A nanobody and its variants against a bacterial enamine/imine deaminase

The starting design is a 123-residue nanobody that sits against a largely helical patch of a bacterial enamine/imine deaminase, with CDR3 supplying much of the contact. All structures and binding effects described here are computed, and would have to be confirmed by experiment.

Target sequence: MIERIETGERSSKIVKHNGVVYLTGQVAEGDTIQEQVQTCLDKIDALLIQAGSSREQMLRVTVWLADMDDFAGLNEVWNAWVPTGHAPARACVNAKLARDVLKVEFMVDAAYE

Starting nanobody: EVQLVESGGGLVQAGGSLRLFCAASGFTFDYYLDAWLRQAPGKRREWVATIIDEEDITYADSVKDRFTISRDNAKNTVSLQMNSLKPEDTAIYFCARRNLRGFKDKNPNSLYWGQGTQVTVSS

Residues are numbered sequentially along each chain, without an antibody scheme. The nanobody's Leu33, in CDR1, rests against target Asp45, Ala46 and Ile49. In CDR3, Leu100 meets target Asp45 and Leu111 meets target Ile49. Two arginines in the same loop face acidic target residues: Arg101 forms a salt bridge with Asp42 while lying along Gln38, and Arg98 pairs with Asp45 and Glu56, close to the like charge of target Arg55. From the framework, Trp47 leans on target Gln50, and Arg44 pairs with target Glu3. Every swap below is in the nanobody, and each round is built on and compared with the current lead, initially this design.

Round one combines Leu33Asn with Pro108Arg, and predicted affinity falls sharply. Asparagine puts a polar amide where leucine met target Ala46 and Ile49, while arginine replaces a CDR3 proline that skims target Glu56, Pro83, Thr84 and His86. Lost hydrophobic contact is a plausible cause, but the variant cannot be placed reliably and either swap could be responsible.

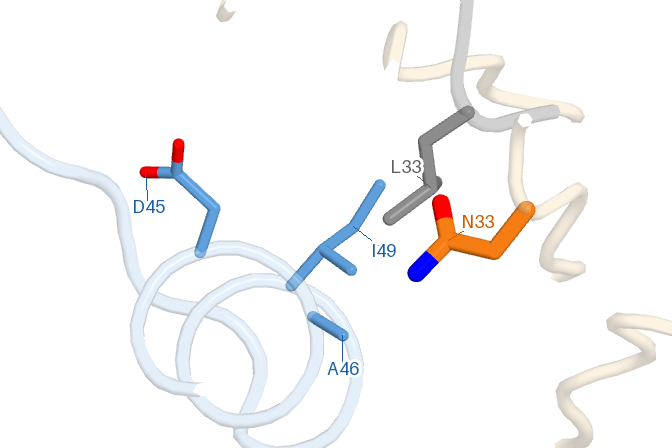
Leu33Asn beside target Asp45, Ala46 and Ile49, with the old side chain gray, the new one orange and target residues blue. The close-ups each come from a single predicted structure, whose polar contacts are dashed; a bond that most other predictions lack is treated as absent in the text.

In round two, Arg101Tyr and Asn109Lys are predicted to impair binding. Tyrosine cannot reproduce the arginine's salt bridge with target Asp42. The lysine replaces a CDR3 residue at the edge of target Glu56 and apparently does not compensate, although the new contacts are uncertain.

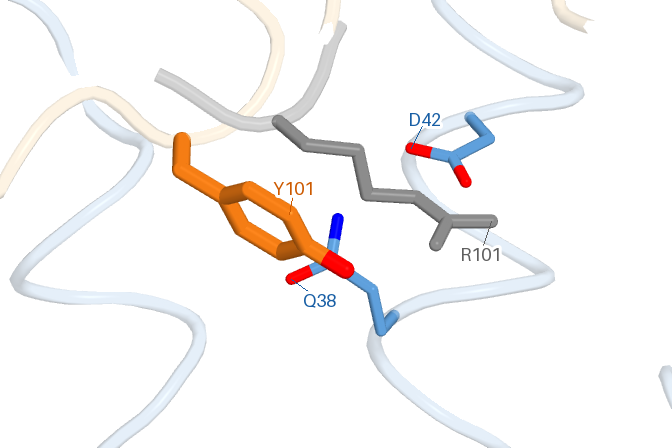
Arg101Tyr with target Gln38 and Asp42.

Phe103Asp and Lys106Met, in round three, leave predicted affinity about level. Phe103 only grazes target Ala80, and neither Lys106 nor the two replacements hold a lasting contact, which may explain why these CDR3 positions tolerate such different chemistry. The swaps are not kept.

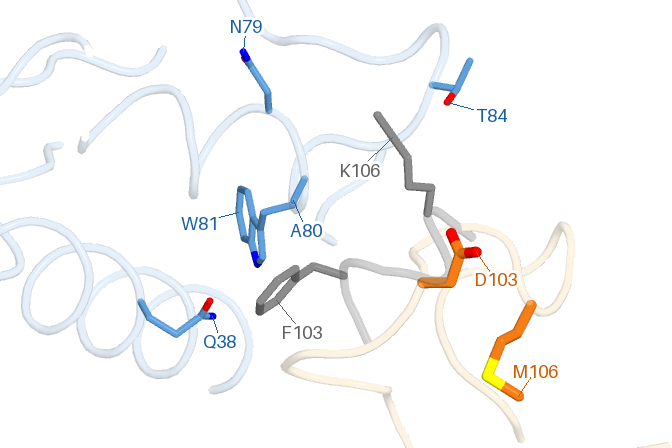
Phe103Asp and Lys106Met with target Gln38, Asn79, Ala80, Trp81 and Thr84.

Round four tries Pro108Tyr with Asn109Phe, and predicted affinity is lower. Both original residues make only glancing contact, around target Glu56. Two aromatic rings may crowd this edge or reshape CDR3, but there is no dependable pose to confirm either idea.

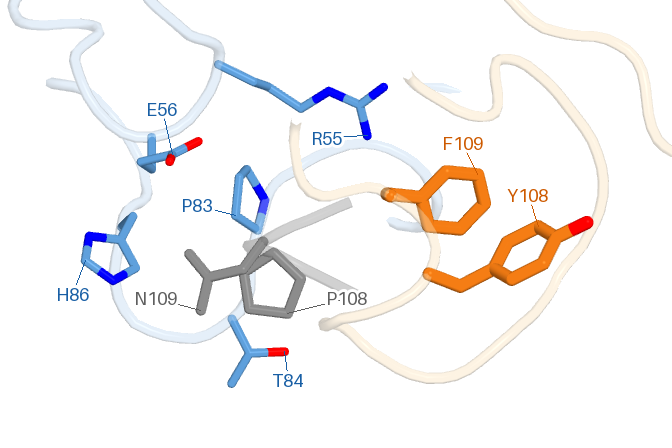
Pro108Tyr and Asn109Phe laid onto the earlier design's pose, with target Arg55, Glu56, Pro83, Thr84 and His86.

Round five makes the single swap Arg101Asp, which is predicted to impair binding severely. A long, positive side chain that follows target Gln38 and pairs with Asp42 becomes short and negative. The variant's placement is unresolved, but attraction has probably turned into repulsion.

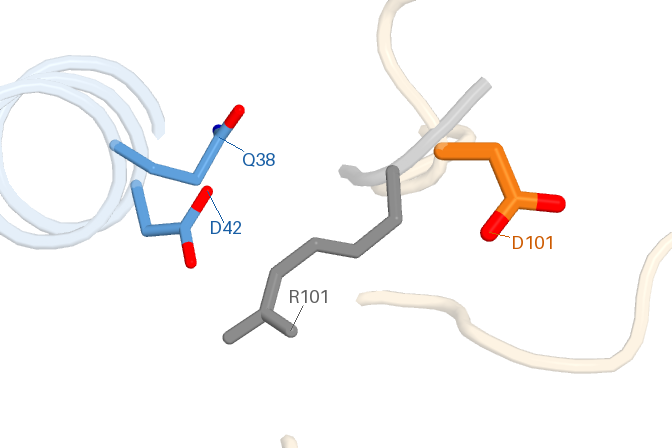
Arg101Asp overlaid on the earlier design's pose, with target Gln38 and Asp42.

With Gly102Pro in round six, predicted affinity rises. The glycine has no persistent contact, whereas proline lightly meets target Arg55 and Ala80. Its ring adds a little nonpolar surface and restricts the backbone, which may steady CDR3 right beside the nanobody's Arg101. This variant becomes the current lead.

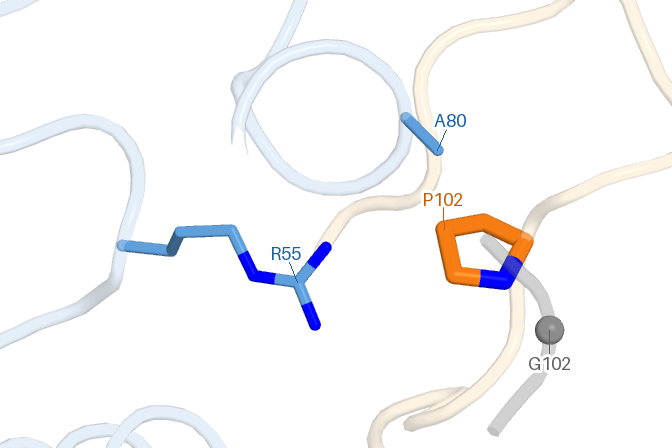
Gly102Pro with target Arg55 and Ala80.

Round seven pairs Leu33Phe with Asn109Trp, and predicted affinity is far lower. Phenylalanine remains hydrophobic but may be too large for the leucine's place against target Asp45, Ala46 and Ile49. Tryptophan also adds bulk near target Glu56. No trustworthy pose emerges, and the two effects cannot be separated.

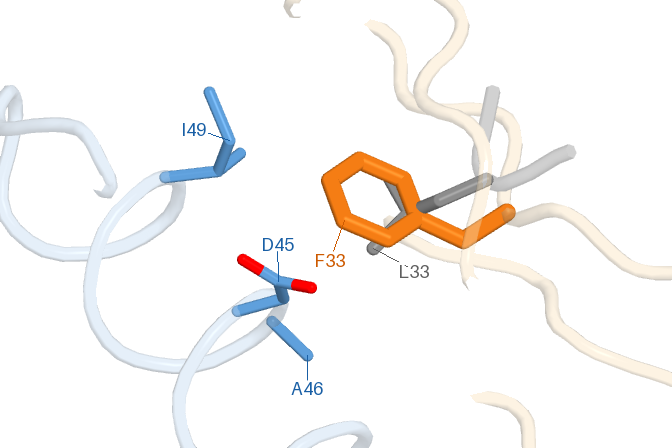
Leu33Phe with target Asp45, Ala46 and Ile49.

Arg101Asn and Ser110Tyr follow in round eight, and predicted affinity drops steeply. Asparagine lacks the reach and charge that arginine offers target Asp42, while tyrosine replaces a small CDR3 serine bordering target Glu56. The missing salt bridge likely contributes, though the new arrangement is unclear.

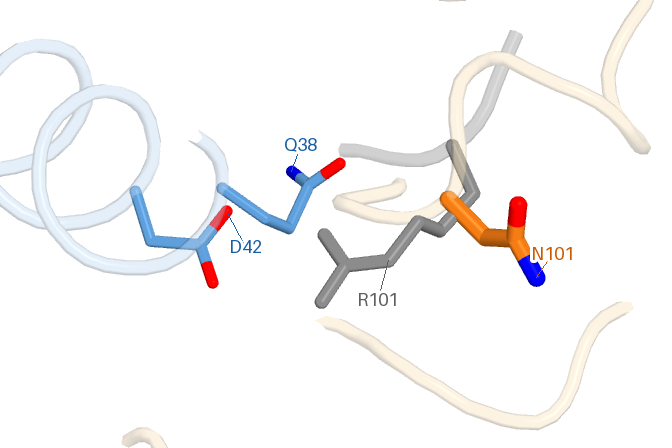
Arg101Asn with target Gln38 and Asp42.

Round nine tests Ser110Lys alone, and it is predicted to impair binding greatly. The serine just brushes target Glu56, so a positive side chain might seem a natural partner. Yet the variant finds no convincing position on the target, and the contacts do not explain the loss.

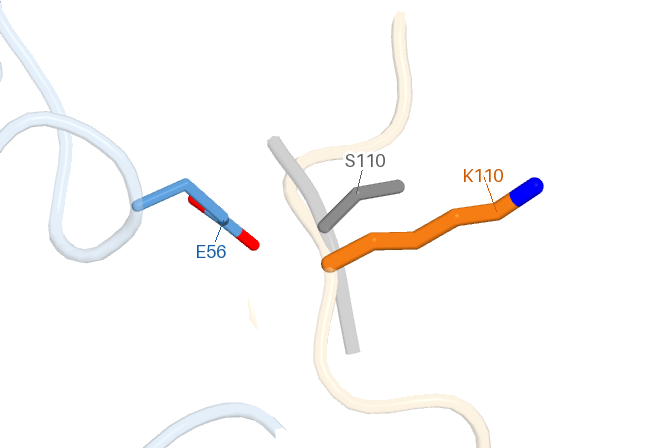
Ser110Lys with target Glu56.

In round ten, Asn99Asp and Arg101Met give a much lower predicted affinity. Asn99, in CDR3, hydrogen bonds to target Arg55 through its backbone, which aspartate could in principle also do. Methionine retains much of arginine's length but offers no charge to target Asp42. This hints that length alone is insufficient, though the second swap and an uncertain pose limit the inference.

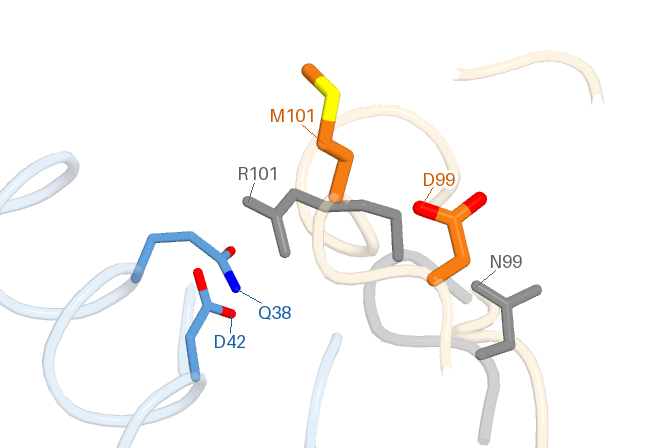
Arg101Met and Asn99Asp with target Gln38 and Asp42.

Round eleven brings Tyr31Lys and Phe103Val, which together are predicted to improve binding. At position 31 in CDR1, both tyrosine and lysine make only faint contact with target Asp42, and position 103 has no stable partner before or after. A positive charge may suit the nearby acidic helix, but no new salt bridge accounts for the gain. Both swaps join Pro102 in the current lead.

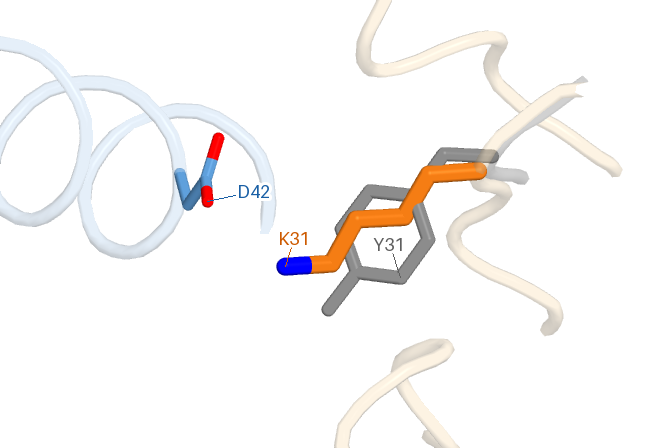
Tyr31Lys with target Asp42.

Arg101Gly is the only swap in round twelve, and predicted affinity falls a long way. The salt bridge to target Asp42 and the close fit along Gln38 dwindle to marginal contact. The nanobody's Arg98 settles against target Asp45, but this apparently cannot make up for the missing side chain.

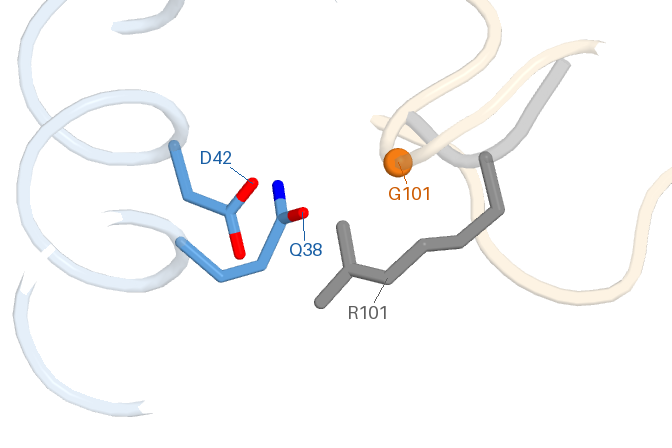
Arg101Gly with target Gln38 and Asp42.

Round thirteen combines Arg98Ser and Arg101Ala, with a large fall in predicted affinity. Serine relieves the like-charge approach to target Arg55 but gives up the salt bridge to Glu56, and alanine loses hold of target Gln38 and Asp42. Elsewhere, nanobody Leu100 gains contacts with those last two residues, and nanobody Lys104 hydrogen bonds to the backbone of target Asn79. These seem poor substitutes for the charge pairs.

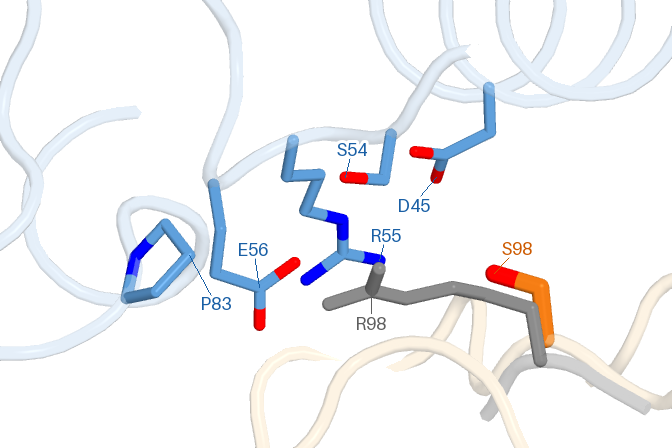
Arg98Ser with target Asp45, Ser54, Arg55, Glu56 and Pro83.

Round fourteen introduces Pro108Glu and Ser110Lys, and predicted affinity is much higher. Position 108 has no sustained target contact in either form, and Lys110, like the serine, only skirts target Glu56. The gains appear at other nanobody residues: the Leu100 backbone hydrogen bonds to target Gln38, and Asn109 to the backbone of target Trp81. This suggests that CDR3 settles differently. Ser110Lys alone was strongly unfavorable in round nine, so its effect may depend on Glu108 or on the intervening swaps at 31 and 103. The pair is carried into the current lead.

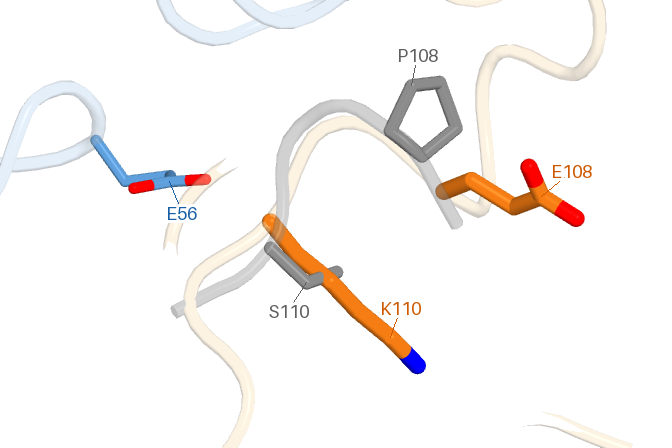
Ser110Lys and Pro108Glu with target Glu56.

In round fifteen, Arg101Gly with Lys106Pro lowers predicted affinity. Glycine makes no lasting contact with target Gln38 or Asp42, and the nanobody's Pro102 loses the snug fit it has by now against target Ala80. Position 106 stays at the fringe of target Thr84. Given round twelve, removing the arginine is the likelier cause.

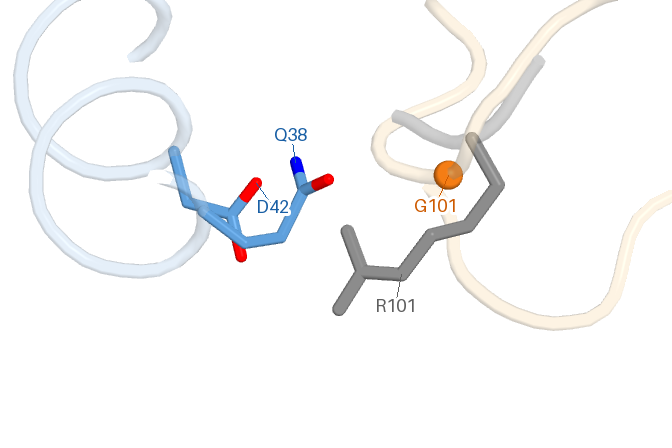
Arg101Gly alongside target Gln38 and Asp42.

Ile52Tyr, in round sixteen, leaves predicted affinity essentially unchanged. The CDR2 isoleucine scarcely reaches target Asp42 and Ala46, while tyrosine lies firmly against both. The added contact may be offset by the cost of shielding an acidic group from water. The swap is not retained.

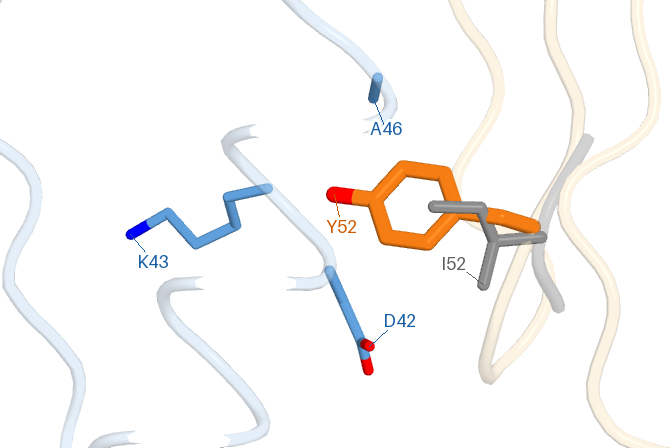
Ile52Tyr with target Asp42, Lys43 and Ala46.

The best design overall is the lead from round fourteen, carrying Tyr31Lys, Gly102Pro, Phe103Val, Pro108Glu and Ser110Lys. Its predicted affinity is far above that of the start, and its interface is modelled with confidence.

Final nanobody: EVQLVESGGGLVQAGGSLRLFCAASGFTFDKYLDAWLRQAPGKRREWVATIIDEEDITYADSVKDRFTISRDNAKNTVSLQMNSLKPEDTAIYFCARRNLRPVKDKNENKLYWGQGTQVTVSS

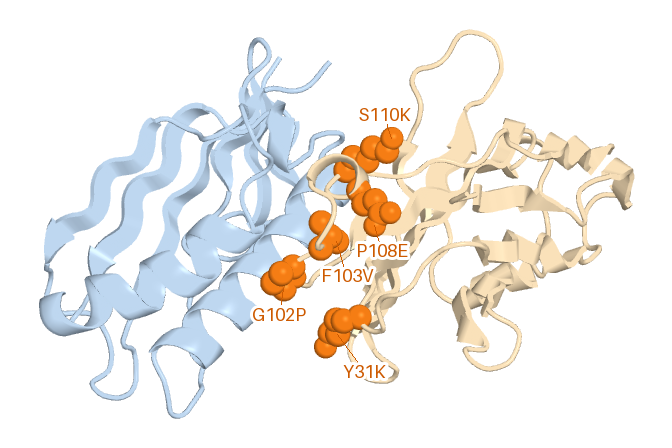
The whole final complex, with the target pale blue, the nanobody pale orange and side chains that differ from the start as orange spheres.

Against this target, the predictions favor long, positive CDR3 side chains that reach acidic partners. The clearest case is Arg101 with target Asp42, since every variant lacking it fares worse. Arg98 pairs with target Glu56, though it is never changed alone. Beside these charges, the best design holds nanobody Leu33, Leu37 and Leu111 around target Ile49, with Leu100 against target Asp45 and Trp47 against target Gln50.

The predictions also favor proline at nanobody position 102, next to target Ala80, and a loop shape that lets Asn99, Leu100 and Asn109 hydrogen bond to target Arg55, Gln38 and Trp81, respectively. The nanobody's Lys31 with Val103, and Glu108 with Lys110, are supported only as pairs. The predictions argue against removing or reversing the charge at 101, and against assuming that a lysine near an acid will pair with it. More tentatively, because those swaps came in combination, they disfavor polar or aromatic replacements for Leu33 and aromatic bulk at nanobody positions 108 to 110.